# Fitting an antibody to a knottin's mixed surface

How do you cover exposed hydrophobic side chains without stranding the charges beside them? That is the problem posed by this knottin scorpion toxin-like domain-containing protein from Triticinae. Its strands present leucine, valine and tyrosine among acidic and basic residues, and burying a polar group costs energy unless the binder replaces the water it loses.

All structures and effects on binding here come from a prediction model's assessment of the interface, not from measurement.

Target: MESKAILLCLMLILQLGNSIHVEQCRQEASFTSPNCTKATCQSACQKSWGDDVLHVVCRITGITLETCYCIVCA

Starting antibody Fv: VH: QVQLQESGAELMKPGASVKLSCKTSGYTFTSYNMEWLKQRPGHGLEWVGEISPERGTAKYNEKFKGRATFTADTSSNMAYMQLSSLTTEDSAIYYCARKDRDYLRGYDYWGQGTSVTVSS VL: DIVMTQSPSSLSVSAGEKVTLSCKSSQSLYYILVGSDFLAWYQQKPGQAPKLLIYGASNRYSGVPDRFTGSGSGTDFTLTISSVQAEDLAVYYCQNLATKRPTFGAGTKLELK

The predicted pose of the binder on its target:
Amino acid sequence: MESKAILLCLMLILQLGNSIHVEQCRQEASFTSPNCTKATCQSACQKSWGDDVLHVVCRITGITLETCYCIVCA
Amino acid sequence: QVQLQESGAELMKPGASVKLSCKTSGYTFTSYNMEWLKQRPGHGLEWVGEISPERGTAKYNEKFKGRATFTADTSSNMAYMQLSSLTTEDSAIYYCARKDRDYLRGYDYWGQGTSVTVSS
Amino acid sequence: DIVMTQSPSSLSVSAGEKVTLSCKSSQSLYYILVGSDFLAWYQQKPGQAPKLLIYGASNRYSGVPDRFTGSGSGTDFTLTISSVQAEDLAVYYCQNLATKRPTFGAGTKLELK
């Protein structure tokens, strides 16, 4: 497949994404702690991302450890 | 106990500006975002935008950017929407609605709506 | 923007009948990390503001009768009313909350025969 055709397809995909607003938000890890709660995770995510935070979640990621994740729509 | 009380109906001329208010009570105003919505017959519900009273920051639907301005007064627990350069297409019912910062929870409380009529 | 498509646009049923309302999104509203769909349903009775019925696709909001059931995931969602009552005369809206810009379906108008 020719390089120019591949590059053009990538540029069109990027342009279409911008035109239709790529809608799915990204996941960001914030902190890992034995004590992750919705309140502490929300606070940490908002400190980093402000009003771009859609949701927060604490997940078990180790023995006695949880990680706060932020779902961020920037 | 949570209440959102919107300002009264507005009769406007094309080209004018209108400022709608949403008085809140029964909750901590700065802990939630305020959403503004437009409803016309045949067009359903359309998101106008959002303000964070805590941060004073706003997000706008591009269709209204440059014409809509949101403000919030945390001393009086009031949210405002100003819409400028009115046309007959702006004739609608406008709602304020409270949104949890957890988007999963939806818009749990709504104002009663403000009718705006724009006619020559 | 995520396009929300509701069908039918209207329907007329007798009291006591079971109805199902369809809502489809142009992209998935599901976040695997959360285990939930960011989809809400609202009821708007004539002359009133919308009221939240269902959040997270399947959770009834406080005070909502159990005849209302939200179901579906990903891109296909259903609101079911198991036995329609006279007070259920309304327009029903689904809403995407999975993205920065919330979007609504055009609504389904429920009428009684």

Numbering runs sequentially along each chain, not by an antibody scheme. Binder residues are marked heavy or light, and each step's replacements are made on the best design so far, called the reference.

## Step 1

Light Y31->F + light L33->P changes CDR-L1. Light Y31 hydrogen-bonds to target Q24 and the C25 backbone and rests on I71. Light L33 lies against target Q27, V57 and Y69, its backbone bonding to R59.

Relative to the reference, the pair greatly weakens the predicted association, and no reliable pose emerges. Phenylalanine lacks the hydroxyl, while proline removes a backbone NH and constrains the loop; either could be responsible.

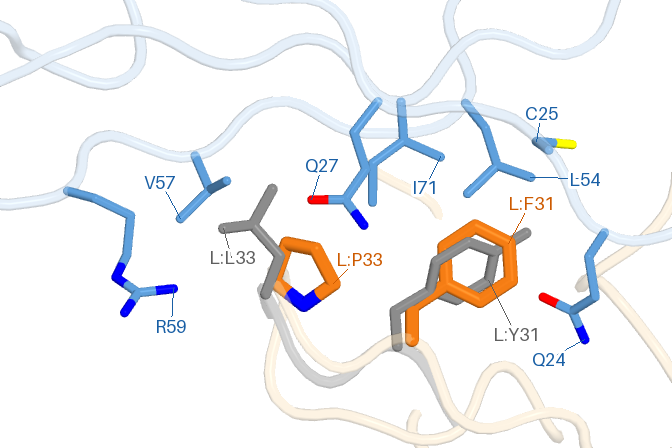
Light Y31->F and light L33->P on the earlier pose near target Q24, C25, Q27 and V57, with old side chains gray, new ones orange and target residues blue. Each close-up shows one of several predicted models, with close polar atoms joined by dashes; the text counts only contacts that most of the models share.

## Step 2

Next comes heavy R55->I + light L33->T + light K100->D. Heavy R55, in CDR-H2, forms a salt bridge with target D51. Light L33 covers target Q27, V57 and Y69, and light K100, in CDR-L3, grazes target C25, C73 and A74.

This set is predicted to reduce affinity sharply, leaving the complex without a dependable arrangement. Losing a salt bridge, shrinking a hydrophobic contact and reversing a charge are all plausible causes.

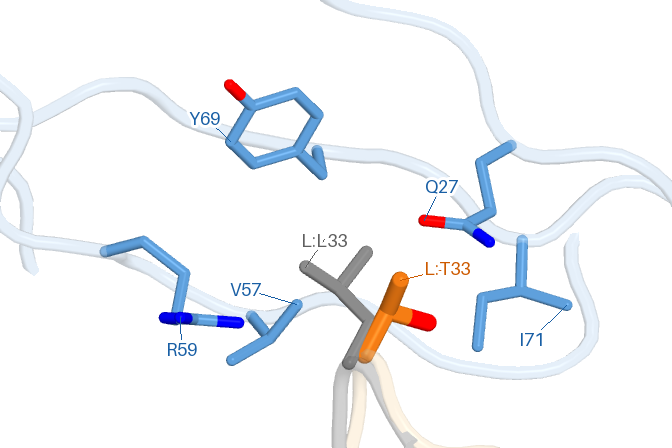
Light L33->T on the earlier pose, beside target Q27, V57 and Y69.

## Step 3

In heavy R101->L + light G35->E, the CDR-H3 arginine only skims target Q42, Q46, V53 and L54, and the CDR-L1 glycine has no lasting contact.

In the model, the pair appears to boost binding, and it becomes the reference. Heavy L101 leans on target Q42 and bonds backbone to backbone with V56, while light E35 forms a salt bridge with target R59. The pose shifts too: heavy D100 gains a salt bridge to target K38, and heavy K59 loses one to target D52. Removing a poorly used cation near target K38 may help, but neither replacement is isolated.

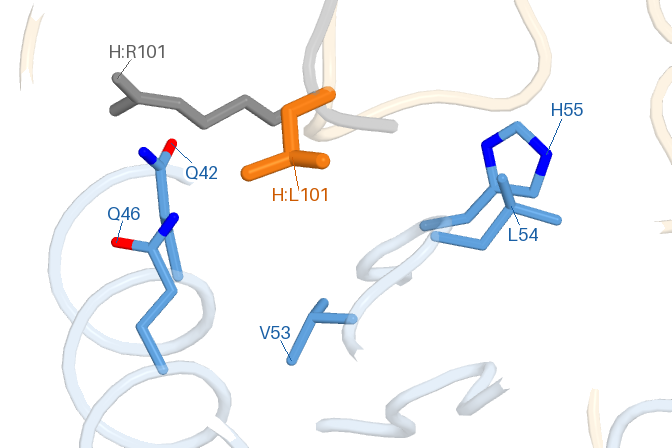
Heavy R101->L near target Q42, Q46 and L54, with the old binder laid onto the new pose.

## Step 4

Light I32->W + light A98->L enlarges both side chains. Light I32 hydrogen-bonds to target Q27 through its backbone, and light A98 brushes target C25 and L54.

The mutant should bind far less avidly than the reference, and the model cannot place it with confidence. The extra bulk may crowd the interface or distort the light-chain loops.

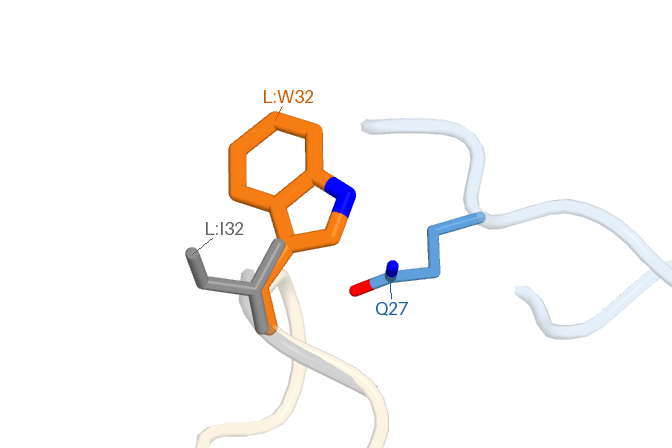
Light I32->W on the earlier pose, next to target Q27.

## Step 5

Here we have heavy T57->Y + heavy D100->Q + light T99->I. Heavy T57 touches and hydrogen-bonds to target D51, heavy D100 pairs with target K38, and light T99 is marginally in contact with target V22, C25 and L54.

Bearing these replacements, the binder is expected to bind much less strongly, with no trustworthy pose. Tyrosine probably cannot reproduce threonine's short hydrogen bond, and glutamine cannot form a salt bridge, though the blame cannot be divided.

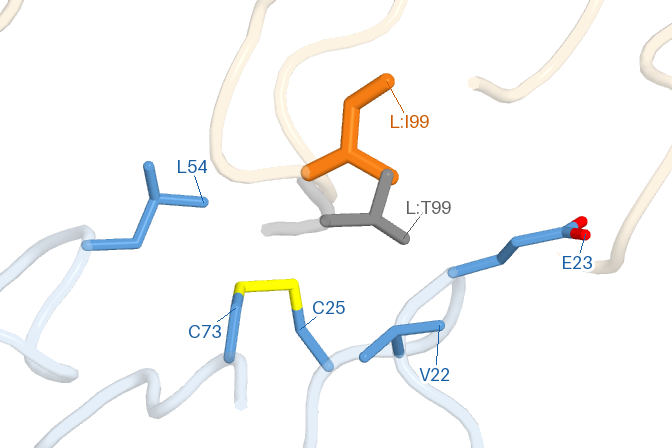
Light T99->I near target V22, C25 and L54.

## Step 6

Take heavy R55->L + heavy K99->S + light V34->T. Heavy R55 covers target G50 and D51, keeping its salt bridge, and heavy K99 hardly reaches target L54 and H55. Light V34 sits on target V57 and Y69, with a backbone bond to Q27.

Predicted affinity afterwards: about unchanged, so the reference stays. Heavy L55 rests on target Q46 and D51, heavy S99 has no steady partner, and light T34 contacts target V57, Y69 and I71. The salt bridge is evidently dispensable here, perhaps because packing compensates.

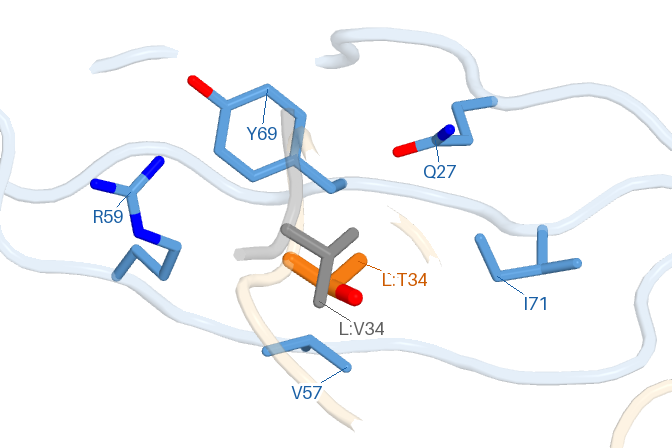
Light V34->T among target V57, Y69 and I71.

## Step 7

Heavy K99->R stands alone, at a CDR-H3 position where lysine makes only glancing contact with target L54 and H55.

Relative to the reference, it strengthens the predicted association and is carried forward. Arginine hydrogen-bonds to the target L54 backbone. The charge is the same, so the gain probably comes from the guanidinium's reach and hydrogen-bonding geometry.

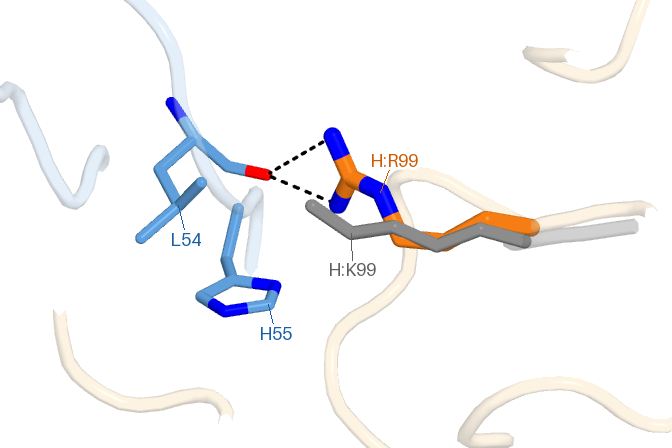
Heavy K99->R beside target L54 and H55.

## Step 8

Consider heavy T57->I + heavy Y103->M + light E35->R. Heavy T57 hydrogen-bonds to target D51, and light E35 pairs with target R59. Heavy Y103 lies on target H55 and V57, with a backbone bond to V56.

Compared with the reference, the combination is predicted to reduce affinity. Heavy I57 still touches target D51 but loses the hydrogen bond, and heavy M103 scarcely meets the strand. Light R35 bonds to the target I60 backbone yet puts positive charge beside R59. Each could contribute, and new hydrogen bonds from light V34 and S36 to target R59 apparently do not compensate.

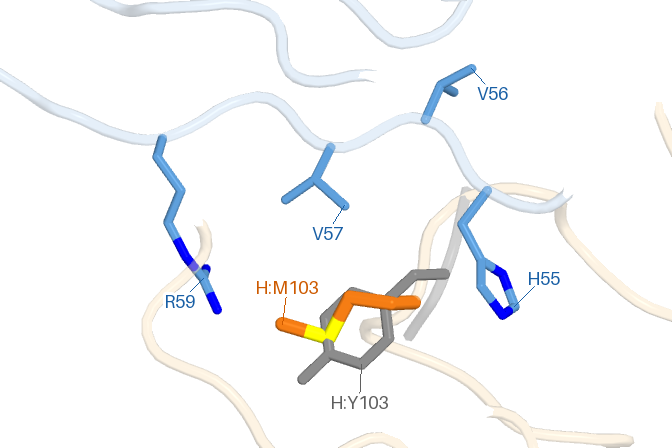
Heavy Y103->M near target H55, V56 and V57.

## Step 9

Light V34->I adds a carbon to a residue that contacts target V57 and Y69 and bonds to Q27 through its backbone.

The replacement appears neutral in the model and is not kept. Isoleucine also reaches target R59 and I71, and the backbone bond moves to R59. Valine may already cover the useful part of this patch.

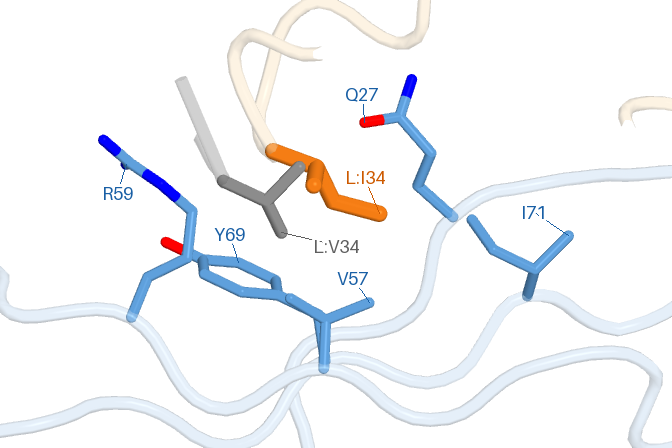
Light V34->I among target V57, R59, Y69 and I71.

## Step 10

Light E35->G restores the starting glycine, removing the side chain that lies against target R59 and pairs with its charge.

This mutant should bind about as well as the reference, which retains E35. Glycine barely meets target R59, and heavy Y103 slips off target H55. An exposed salt bridge may scarcely repay its desolvation. That points toward heavy L101 as the source of step 3's gain, although the background has since changed.

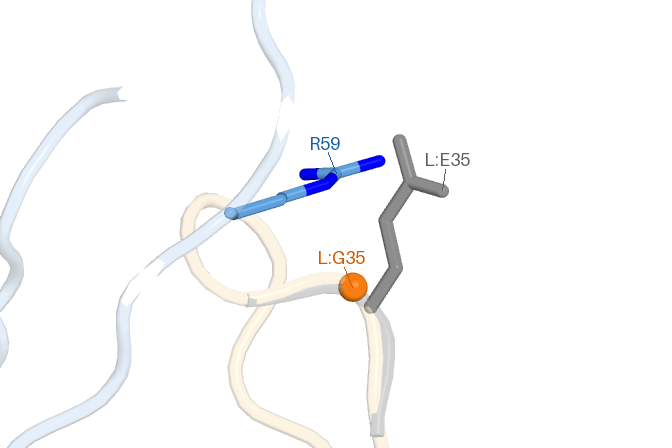
Light E35->G next to target R59.

## Step 11

In heavy D102->V + light R101->K, the aspartate rests against target K38 and the arginine just grazes target E23.

With these replacements, the binder is predicted to bind with similar strength, and the reference stands. Heavy V102 still touches target K38, while light K101 has no steady contact. Heavy 102 seems to supply packing that needs no negative charge.

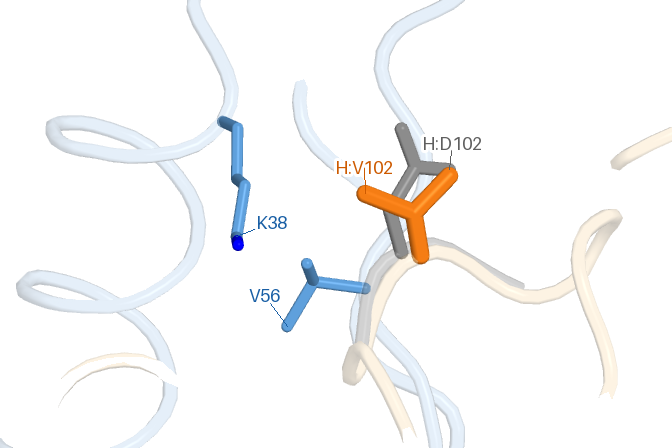
Heavy D102->V near target K38 and V56.

## Step 12

Light K100->S shortens a CDR-L3 side chain that now lies against target E23.

Computed affinity: essentially unchanged, and the lysine stays. Serine hydrogen-bonds to target E23 through both backbone and side chain, while heavy Y103 loses contact with target H55. One modest polar contact probably substitutes for another.

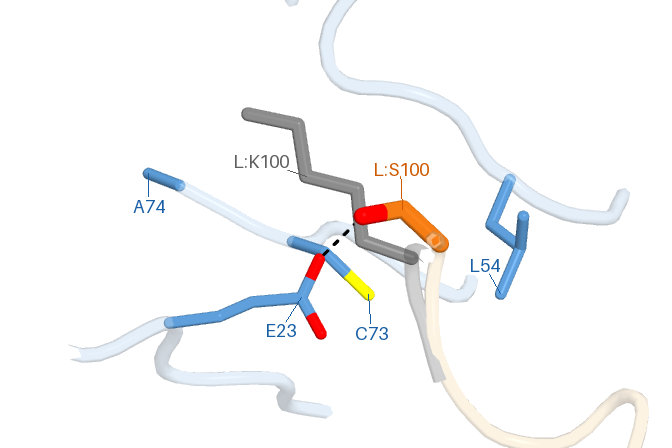
Light K100->S near target E23, C73 and A74.

## Step 13

Heavy R55->V + heavy D100->Q changes the residues that form salt bridges with target D51 and K38, respectively.

Against the reference, the modelled association is far weaker, with no convincing pose. Since leucine was tolerated at heavy 55, charge loss there is an incomplete explanation. Short, beta-branched valine may fit poorly, or heavy D100->Q, also present in step 5, may do the damage.

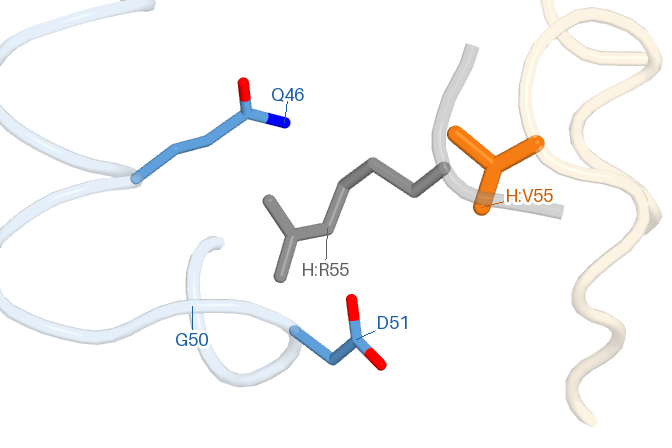
Heavy R55->V near target Q46, G50 and D51.

## Step 14

Light I32->L moves the branch point of a side chain that, in this reference, only brushes target Q27.

It is predicted to preserve affinity and is not adopted. Leucine is just as peripheral, suggesting that exact shape matters little at this size.

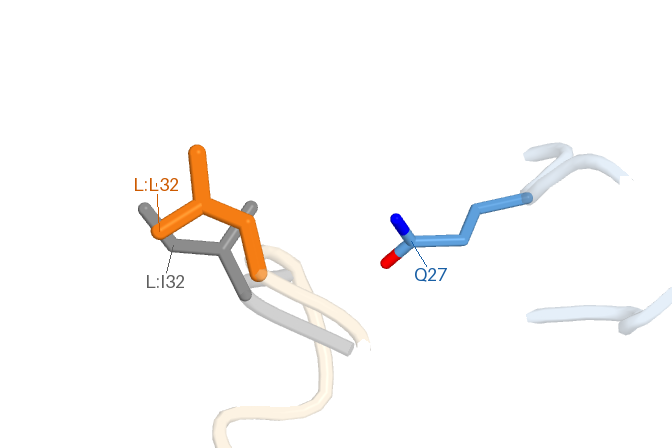
Light I32->L beside target Q27.

## Step 15

Now take light L33->I + light L97->M. Light L33 contacts target Q27 and Y69, with backbone bonds to Q27 and R59. Light L97 bonds through its backbone to target H55.

The pair appears neutral for predicted binding, leaving the reference in place. Light I33 keeps the same contacts, and light M97 adds packing on target H55. Similar hydrophobic side chains probably leave the backbone bonds undisturbed.

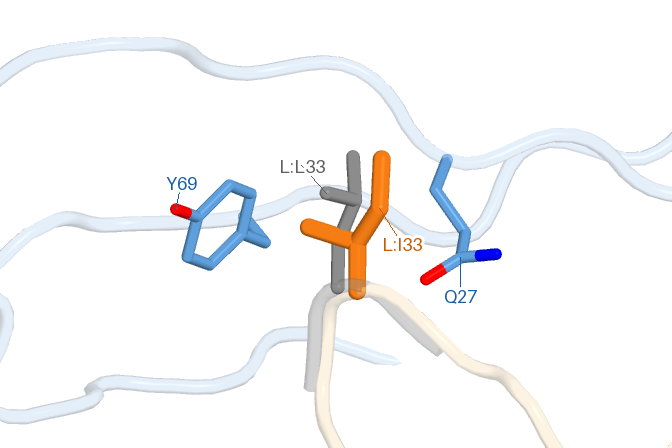
Light L33->I against target Q27 and Y69.

## Step 16

Heavy R99->S + light L97->W changes the arginine bonded to the target L54 backbone and the leucine whose backbone bonds to target H55.

The mutant should bind less avidly than the reference. Heavy S99 loses steady contact, while light W97 keeps its backbone bond and lies against target H55. Given step 7, losing arginine is the likelier cause, though tryptophan's bulk may contribute.

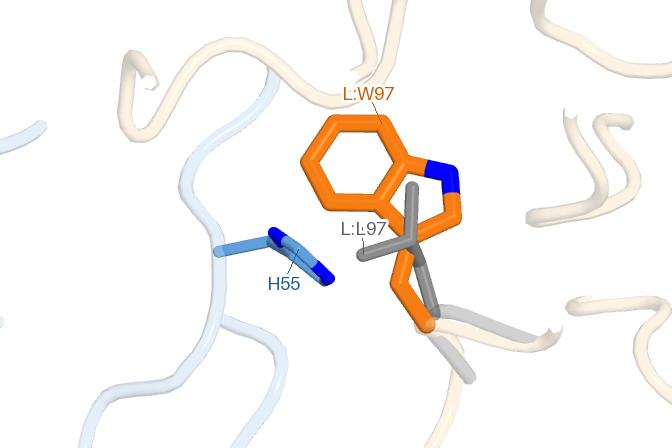
Light L97->W beside target H55.

## Step 17

In heavy R55->V + light V34->M + light K100->M, the arginine engages target G50 and D51, the valine target Q27, V57 and Y69, and the lysine target E23.

So modified, the binder is expected to bind much less strongly, and its placement becomes uncertain. Every variant with valine or isoleucine at heavy 55 has fared this badly, which suggests trouble with beta-branching, but each carried other replacements.

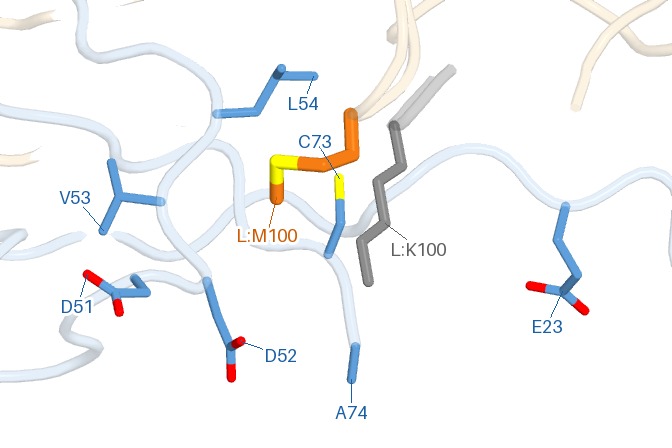
Light K100->M near target E23, C73 and A74.

## Step 18

Heavy Y32->F + heavy E54->K + heavy R105->G alters the interface's rim. Heavy Y32 skims target K38, heavy E54 skims target Q42 and Q46, and heavy R105 has no consistent partner.

Predicted affinity: improved, making this the reference. Heavy F32 has no steady contact, while heavy K54 and G105 only graze target Q46 and H55, respectively. Elsewhere, heavy R99 gains packing on target L54, heavy L101 on target K38 and light Y31 on target C25. Heavy D100 and Y103 lose packing, and heavy L101 loses its backbone bond. The new side chains' contacts do not explain the gain; glycine may let CDR-H3 settle differently.

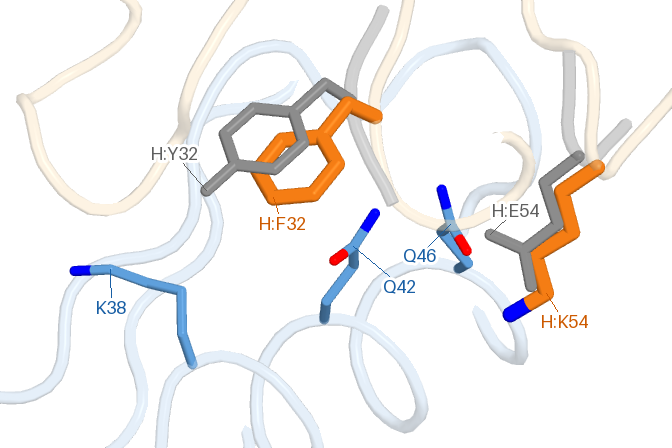
Heavy Y32->F and heavy E54->K near target K38, Q42 and Q46.

## What this target wants

The best design carries heavy Y32->F + E54->K + K99->R + R101->L + R105->G and light G35->E. Its predicted binding is far better than the starting antibody's, with a confidently modelled interface.

Final sequence: VH: QVQLQESGAELMKPGASVKLSCKTSGYTFTSFNMEWLKQRPGHGLEWVGEISPKRGTAKYNEKFKGRATFTADTSSNMAYMQLSSLTTEDSAIYYCARRDLDYLGGYDYWGQGTSVTVSS VL: DIVMTQSPSSLSVSAGEKVTLSCKSSQSLYYILVESDFLAWYQQKPGQAPKLLIYGASNRYSGVPDRFTGSGSGTDFTLTISSVQAEDLAVYYCQNLATKRPTFGAGTKLELK

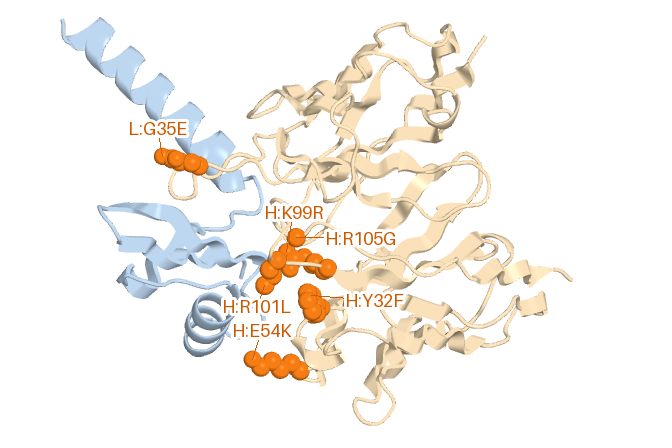
The whole final complex, with the target pale blue, the binder pale orange and side chains that differ from the start as orange spheres.

The predictions favor arginine at heavy 99, hydrogen-bonding to the target L54 backbone and H55; this is the only gain traced to a single replacement. They also favor leucine at heavy 101, against target K38, Q42 and V56. Target D51 is held by polar side chains at heavy R55, T57 and K59, although leucine can stand in at 55.

On the light chain, the favored arrangement keeps Y31 over target C25, Q27 and I71, and F38 on target H55. Medium-sized aliphatic residues at light 33 and 34 cover the patch around target Y69 while their backbones supply hydrogen bonds. Light 35, light 100 and heavy 102 are more forgiving, and none appears to need its charge.

The warnings all come from combined replacements, so they are tentative. The predictions disfavor beta-branching at heavy 55, glutamine at heavy 100, losing the threonine at heavy 57, proline or threonine at light 33, large side chains at light 32 and 98, and positive charge facing target R59.